An arginine stands at the rim of the binding site, beside a stretch of valines, leucines and alanines on neighbouring helices. The site belongs to a sigma-70 family RNA polymerase sigma factor from Streptosporangiales, the target of an 86-residue minibinder. Structures and outcomes alike are computed, not measured, with each effect judged from a predicted interface.

Target sequence: MSNHQISEQRTSHTTAGDRSGNALTVAERSFELLTTGPNPLSIDGRAVGCGLPARAVDLAELRALLLGQGSSNHLKDAAWCELVQRARTGDSAWVVGCVGVAMPGLKNTAARVLRSSPTRLADDIVSELLTEFVAQLARVDVERPHIAARLMLWARKGALRARGRGLRDMPCDPFELPTGASGPDIDAVVLLLDAARQGIISPAGVELISSTRLDGVSVQDLAREWGVPASRLYKQRKAAEMRIVTAIREGHISTALTAAPMPYGI

Starting binder: MRSEEEKFLLLLFYVHLYSNFVKRGLKGLVEPFKWIVDNLAEELGYDSVEEALEELKKKFKNDKDVAELVDKIMKEMKKFKKEEEE

The predicted pose of the binder on its target:
């Protein structure tokens, strides 16, 4: 509503919510239905623990708590483990619940992909983003850390597949195979996120390596998107990769991720 | 108690996912989501999802976000039905 009244000329301020947002808009409206009223969709904060209120916590409140400055990785994984397990039990409301709790991340991810995409692709990009997110609720390993991040990275890969498919001059290929979407690629990105959490590389370094080594984005294209010289990105990627290799050799990063913090003194 | 309009929005959310799972051949997800959309159509008082979608299209014809999504989904579902009859 507020963005509709900004009086921007022909650009409806490029939020995913205009035309392509019909899938995310419907999802958000559905989430609001399930989290309001006398029996809002809720988790048992006492059973989940990790600092949640020791009472029923509706999913709108849960989303706010997970976005809060003080939310720990343990809290996030405990909550997402519960959400994913509930979505897997066959109760249909929990799929909408998971999407709604993730909605800020889904919108941000959609917006970033759409900034570099033709407007004609917005519908397909958002639809694939949402579809992959939900497909991965059935598949994500809840015993491994960073559940929400892994779900979001899968959703992003789906969005990028739709963009790549739409950018090619082959309109007669409706069943293009997904490129590079595999468990090892997602595990590699989770390793990069862990390195960033430990201060070994920056968050920008994670995006640089994952985009250019795993997702097939050229350094030149990424440099154009970020508005920096490509030579800077080549140097930054090399430096970040060397820091990761050194950290692995020195035992600061495990190549096998677990659901718990690493015990080796860090 | 949800209004009829609210139930139609939930139906649209799930049928959109169902159609995409069919399109991608994700058989393990197709069956659970078909069950969900069939139950929502029954709760709305229709014998089939197709009848519920036709009514959704009529009721929301002035809602641009809903109308465009429904049209896309109905076209995809017609393709799936034609392929099954082969």
């Amino acid at each position: 509503m507020s963005n509709h009244q900004i009086s921007e000329q022909r650009t409806s301020h490029t939020t995913a919510g205009d035309r392509s947002g019909n899938a995310l808009t419907v999802a958000e409206r559905s989430f609001e239905l399930l989290t309001t009223g006398p029996n809002p969709l809720s988790i048992d904060g006492r059973a989940v623990g990790c600092g949640l209120p020791a009472r029923a916590v509706d999913l709108a409140e849960l989303r706010a708590l997970l976005l809060g400055q003080g939310s720990s990785n343990h809290l996030k994984d405990a909550a997402w483990c519960e959400l994913v397990q509930r979505a897997r039990t066959g109760d249909s409301a929990w799929v909408v619940g998971c999407v709604g709790v993730a909605m800020p991340g889904l919108k941000n991810t959609a917006a970033r992909v759409l900034r570099s995409s033709p407007t004609r692709l917005a519908d397909d990009i958002v639809s694939e983003l949402l579809t992959e997110f939900v497909a991965q609720l059935a598949r994500v390993d809840v015993e491994r850390p960073h559940i929400a991040a892994r779900l979001m990275l899968w959703a992003r890969k789906g969005a990028l597949r739709a963009r790549g498919r739409g950018l090619r001059d082959m309109p007669c290929d409706p069943f293009e195979l997904p490129t590079g979407a595999s468990g090892p690629d997602i595990d590699a990105v989770v390793l990069l996120l862990d390195a960033a959490r430990q201060g070994i590389i920056s968050p920008a370094g994670v995006e640089l390596i994952s985009s250019t080594r795993l997702d097939g984005v050229s350094v030149q294209d990424l440099a154009r998107e970020w508005g920096v010289p490509a030579s800077r990105l080549y140097k930054q990627r090399k430096a970040a990769e060397m820091r990761i290799v050194t950290a692995i050799r020195e035992g600061h990063i495990s190549t096998a991720l677990t659901a718990a913090p690493m015990p080796y003194g860090i | 108690m949800r209004s009829e309009e609210e139930k139609f929005l939930l139906l649209l959310f799930y049928v959109h996912l169902y159609s995409n799972f069919v399109k991608r051949g994700l058989k393990g997800l197709v069956e659970p989501f078909k069950w969900i959309v069939d139950n929502l159509a029954e709760e709305l008082g229709y014998d089939s999802v197709e009848e519920a979608l036709e009514e959704l299209k009529k009721k929301f014809k002035n809602d641009k976000d809903v109308a465009e999504l429904v049209d896309k989904i109905m076209k995809e579902m017609k393709k799936f039905k034609k392929e099954e009859e082969e």

Each candidate is made from, and compared with, the best design so far, called the baseline. All changes are in the binder.

Combining N20S, E68R and L69Y likely disfavors complex formation. On helix 1, Asn20 hydrogen-bonds to the target's Ser127 and Thr131, whereas the shorter serine reaches only Thr131. On helix 4, Tyr69 spreads from target Val26 onto Gly21 and Ala23, and Arg68 remains peripheral. The lost bond may outweigh the added contact, and the starting design stays the baseline.

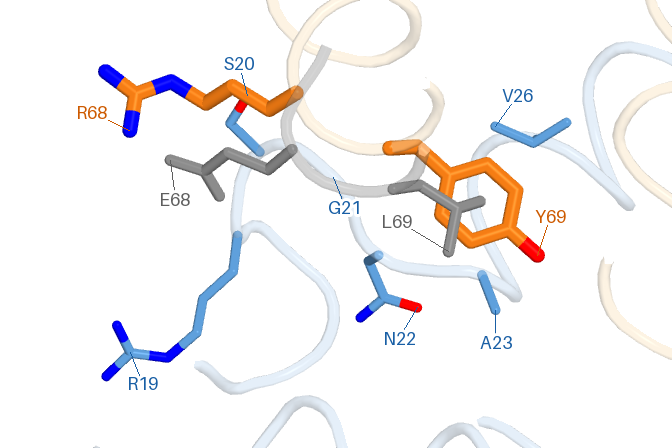
L69Y and E68R near target Gly21, Asn22, Ala23 and Val26, with old side chains gray, new ones orange and target residues blue. In every panel, a dashed line is a polar contact in that particular model; the text counts only contacts that most of the models share.

For the R24F and L29A variant, predicted binding is far worse. Arg24 on helix 1 forms salt bridges with target Glu128 and Glu132; phenylalanine instead rests against target Glu128 and Arg165. On helix 2, shortening Leu29 removes its contact with target Ala135. Either loss could contribute, and neither change is kept.

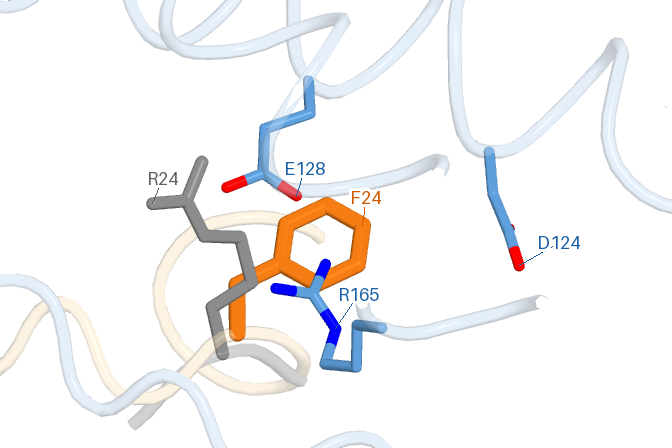
R24F beside target Asp124, Glu128 and Arg165, with the old binder laid onto the new pose.

With E6T, F13W and I36L, the complex is expected to form much less readily. Phe13 on helix 1 nestles among target Ala27, Val95, Val96, Val99 and Leu130. Tryptophan additionally reaches target Val26 and Val134 and hydrogen-bonds to the Ala23 backbone, but may be too bulky here. Position 6 moves from target Leu33 to Leu34, while position 36 stays on Ser92. The baseline stands.

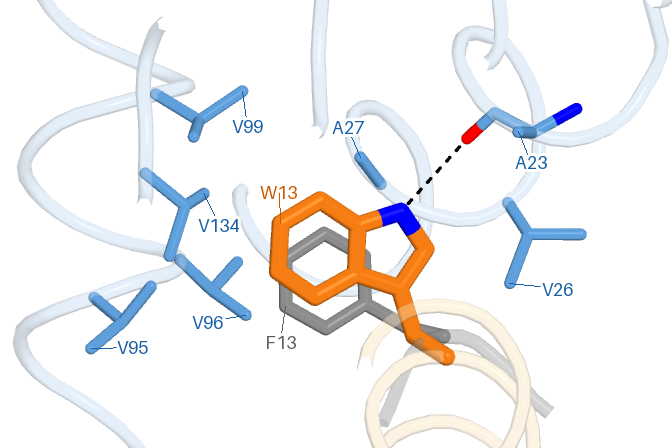
F13W among target Ala23, Val26, Ala27, Val95, Val96, Val99 and Val134.

The prediction for L12S with F21L is sharply reduced binding. In the baseline, helix 1 lays Leu12 against target Val26 and Phe21 against target Thr131. The candidate cannot be placed reliably, so its contacts are unknown. Removing nonpolar surface from this helix is a plausible cause, and the pair is dropped.

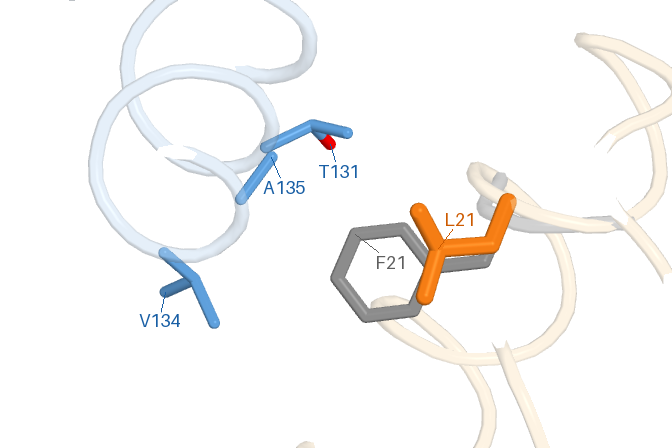
F21L near target Thr131, Val134 and Ala135, with the variant laid onto the earlier design's pose.

R2E together with L26R likely disfavors complex formation strongly. Both lie in loops, where Arg2 grazes target Leu34 and Leu26 grazes target Ala135. Glu2 makes no lasting contact. Arg26 gains a salt bridge to target Glu132 but also approaches target Arg139, so repulsion may cancel the benefit. Neither is retained.

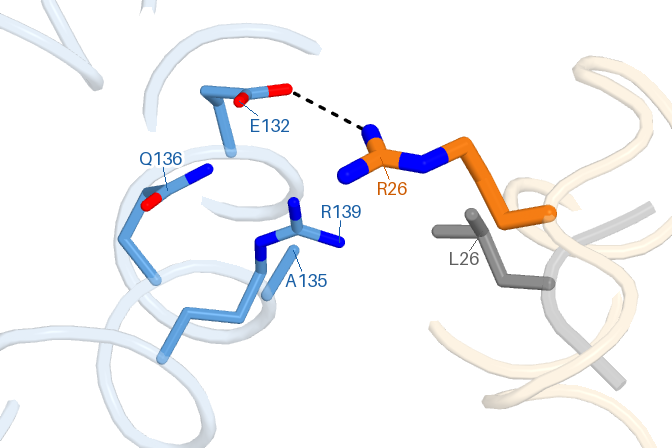
L26R beside target Glu132, Ala135, Gln136 and Arg139.

The L9E and H16Y variant is predicted to bind far worse. On helix 1, Leu9 lightly contacts target Val26, Arg29 and Ser30, and glutamate pairs with that arginine. Tyr16 lies against target Ala23, Ser127 and Leu130 but lacks the histidine's hydrogen bond to Ser127. Stripping water from a charge or fitting a larger ring may cost more than the new contacts repay. The baseline is unchanged.

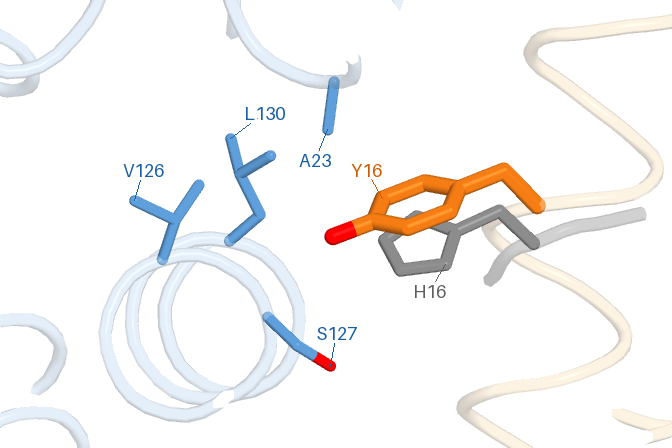
H16Y near target Ala23, Val126, Ser127 and Leu130.

After I36F, V66I and L69E, the modelled complex forms much less readily. Leu69 covers target Val26, whereas glutamate only brushes target Asn22 and Ala23. Ile66 remains marginal, and Phe36 adds target Gly90 to the Ser92 contact. Uncovering the valine is a possible cause, though the changes cannot be separated. All are discarded.

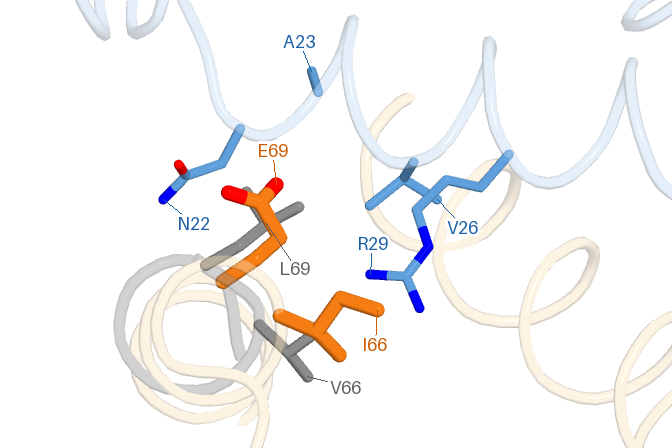
L69E and V66I beside target Asn22, Ala23, Val26 and Arg29.

For E6L with F80Y, the prediction is enhanced binding. Glu6, early in helix 1, touches target Leu33; leucine fits against target Ser30, Leu33 and Leu34, a largely nonpolar patch that should suit it better than a carboxylate. Position 80 on helix 4 has no persistent target contact before or after. Leu6 offers the simpler explanation, although it is not tested alone. Both changes enter the baseline.

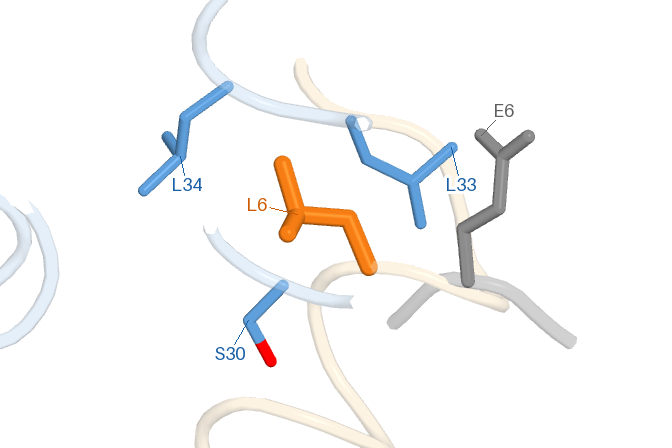
E6L against target Ser30, Leu33 and Leu34.

The set L6F, L9K and F33Y likely disfavors complex formation by a wide margin. Phe6 keeps the leucine's partners, but Lys9 puts a positive charge beside target Arg29, where Leu9 had rested. On helix 2, Tyr33 loosens the contact that Phe33 makes with target Val134. Repulsion and poorer packing may both matter, and the candidate is set aside.

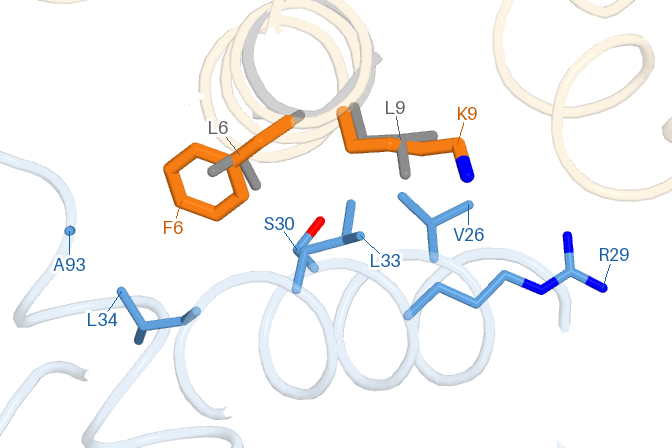
L6F and L9K near target Val26, Arg29, Ser30, Leu33 and Leu34.

For the E68S and K72E variant, computed binding is about the same. On helix 4, serine preserves the hydrogen bond from Glu68 to target Asn22. Reversing the charge of Lys72 removes its salt bridge to target Asp124, which suggests that this pairing contributes little. The baseline keeps Glu68 and Lys72.

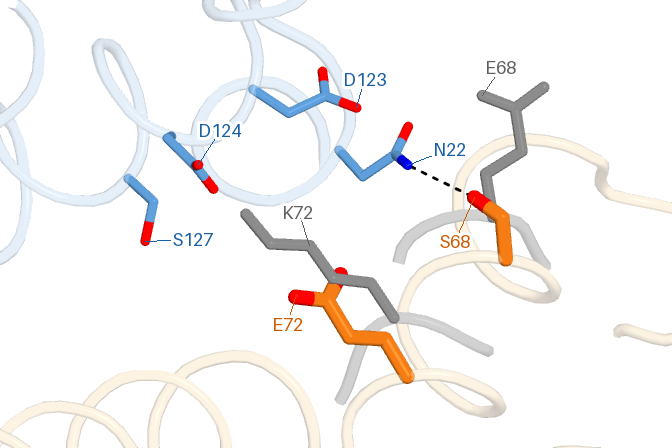
E68S and K72E with target Asn22, Asp123, Asp124 and Ser127.

With Y14Q, D65H and L69S, the complex is predicted to form far less readily. Gln14 on helix 1 retains the tyrosine's hydrogen bond to the target Ser92 backbone but loses target Val95. Position 65 moves from target Thr25 to Asn22, and Ser69 gives up target Ala23 and Val26. Binder Phe13 also loses some packing. A thinner hydrophobic interface may be responsible, and the baseline holds.

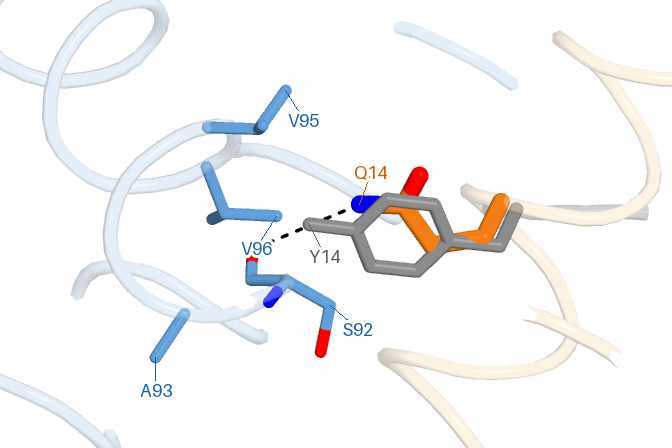
Y14Q beside target Ser92, Ala93, Val95 and Val96.

The computed effect of F21V with D63P is reduced binding. Phe21 spans target Thr131, Val134 and Ala135, whereas valine scarcely reaches Thr131. In a loop, Pro63 removes the aspartate's salt bridge to target Arg29, and the binder shifts on the target. As with the earlier leucine, losing the ring at position 21 may hurt. Neither change is kept.

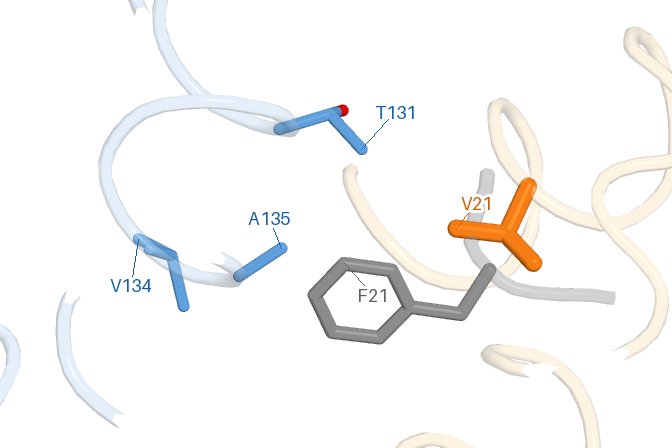
F21V near target Thr131, Val134 and Ala135.

Together, H16K, F21Y and L29M likely leave complex formation about unaffected. Tyr21 keeps a ring against target Thr131 and Ala135 and hydrogen-bonds to their backbone, while Met29 takes over the leucine's contact with Ala135. Lys16 retains target Ala23 but loses Ser127. The changes may each be tolerated or may offset one another; none is carried forward.

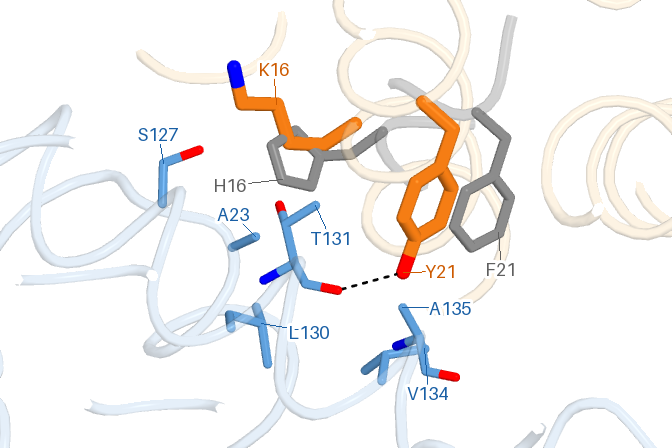
F21Y and H16K among target Ala23, Ser127, Leu130, Thr131, Val134 and Ala135.

The R24M and D63W variant is expected to bind much as the baseline does. Met24 trades the salt bridges to target Glu128 and Glu132 for contact with target Thr131 and Leu177. Trp63 likewise gives up the pairing with target Arg29 and lies across Thr25, Val26 and Arg29. Packing can apparently stand in for these charge pairs, so lost salt bridges alone may not explain the earlier R24F candidate. The baseline remains.

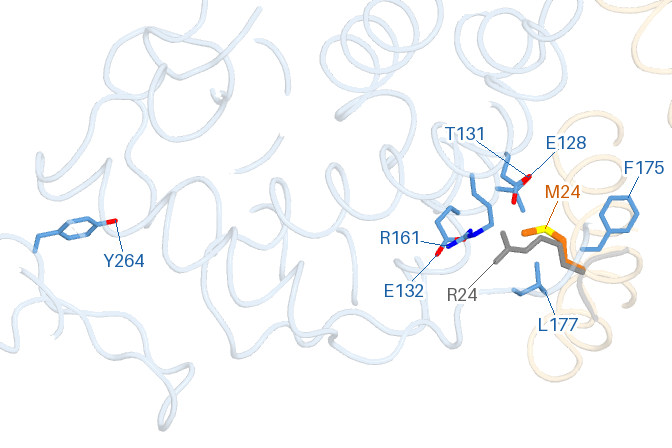
R24M near target Glu128, Thr131, Glu132, Arg161 and Leu177.

Upon L10M, Y14I and I36M, the modelled complex forms more readily. On helix 1, Leu10 touches target Val96, and methionine extends to target Leu34 and Ala93 as well. Ile14 loses the hydrogen bond to target Ser92 but still lies against Ser92 and Val95. Since glutamine kept that bond and lost Val95, nonpolar contact may matter more here. On helix 2, Met36 reaches beyond target Ser92 to Gly90 and Val95. The gain belongs to the set, which joins the baseline.

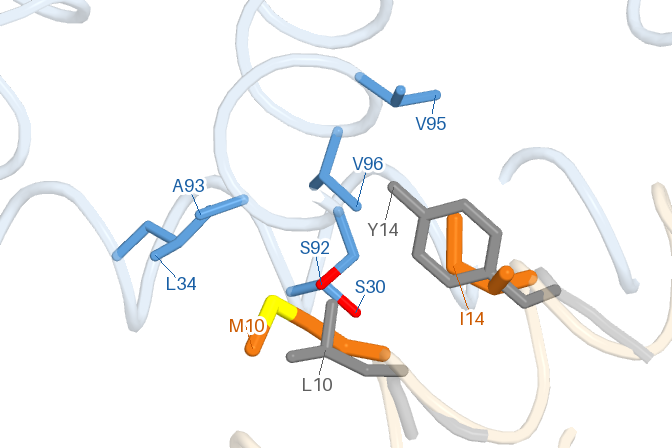
L10M and Y14I beside target Leu34, Ser92, Ala93, Val95 and Val96.

The best design overall carries E6L, L10M, Y14I, I36M and F80Y. It is predicted to bind far better than the start, with a confidently modelled interface.

Final binder: MRSEELKFLMLLFIVHLYSNFVKRGLKGLVEPFKWMVDNLAEELGYDSVEEALEELKKKFKNDKDVAELVDKIMKEMKKYKKEEEE

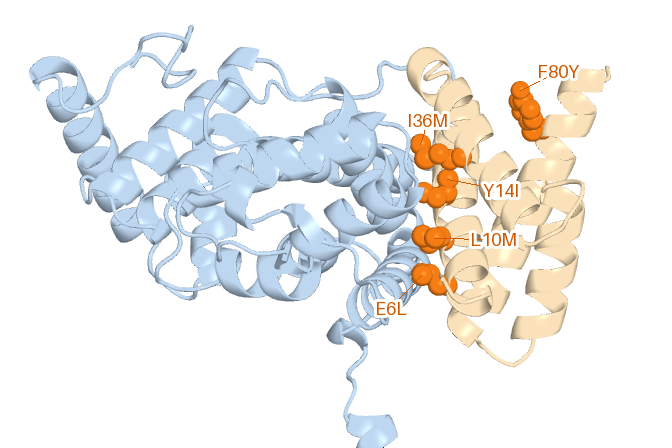
The whole final complex, with the target pale blue, the binder pale orange and side chains that differ from the start as orange spheres.

The predictions favor a broad nonpolar face on binder helix 1. Leu6 and Met10 cover the region around target Leu34, Leu9 and Leu12 meet target Val26, and Phe13, Ile14 and Leu17 occupy the surface running from target Val95 to Val134. Further along, they favor a hydrogen-bonding Asn20 beside target Ser127 and Thr131, and an aromatic ring at binder position 21. Hydrophobic side chains at binder positions 29, 33, 36 and 69 support this face, while the salt bridges from positions 24, 63 and 72 appear replaceable.

Because the changes come in groups, the cautions are inferences. The predictions argue against either charge at binder position 9, polar replacements for Leu69, larger rings at 13 or 16, smaller side chains at 12, 21 or 29, and a positive charge near target Arg139.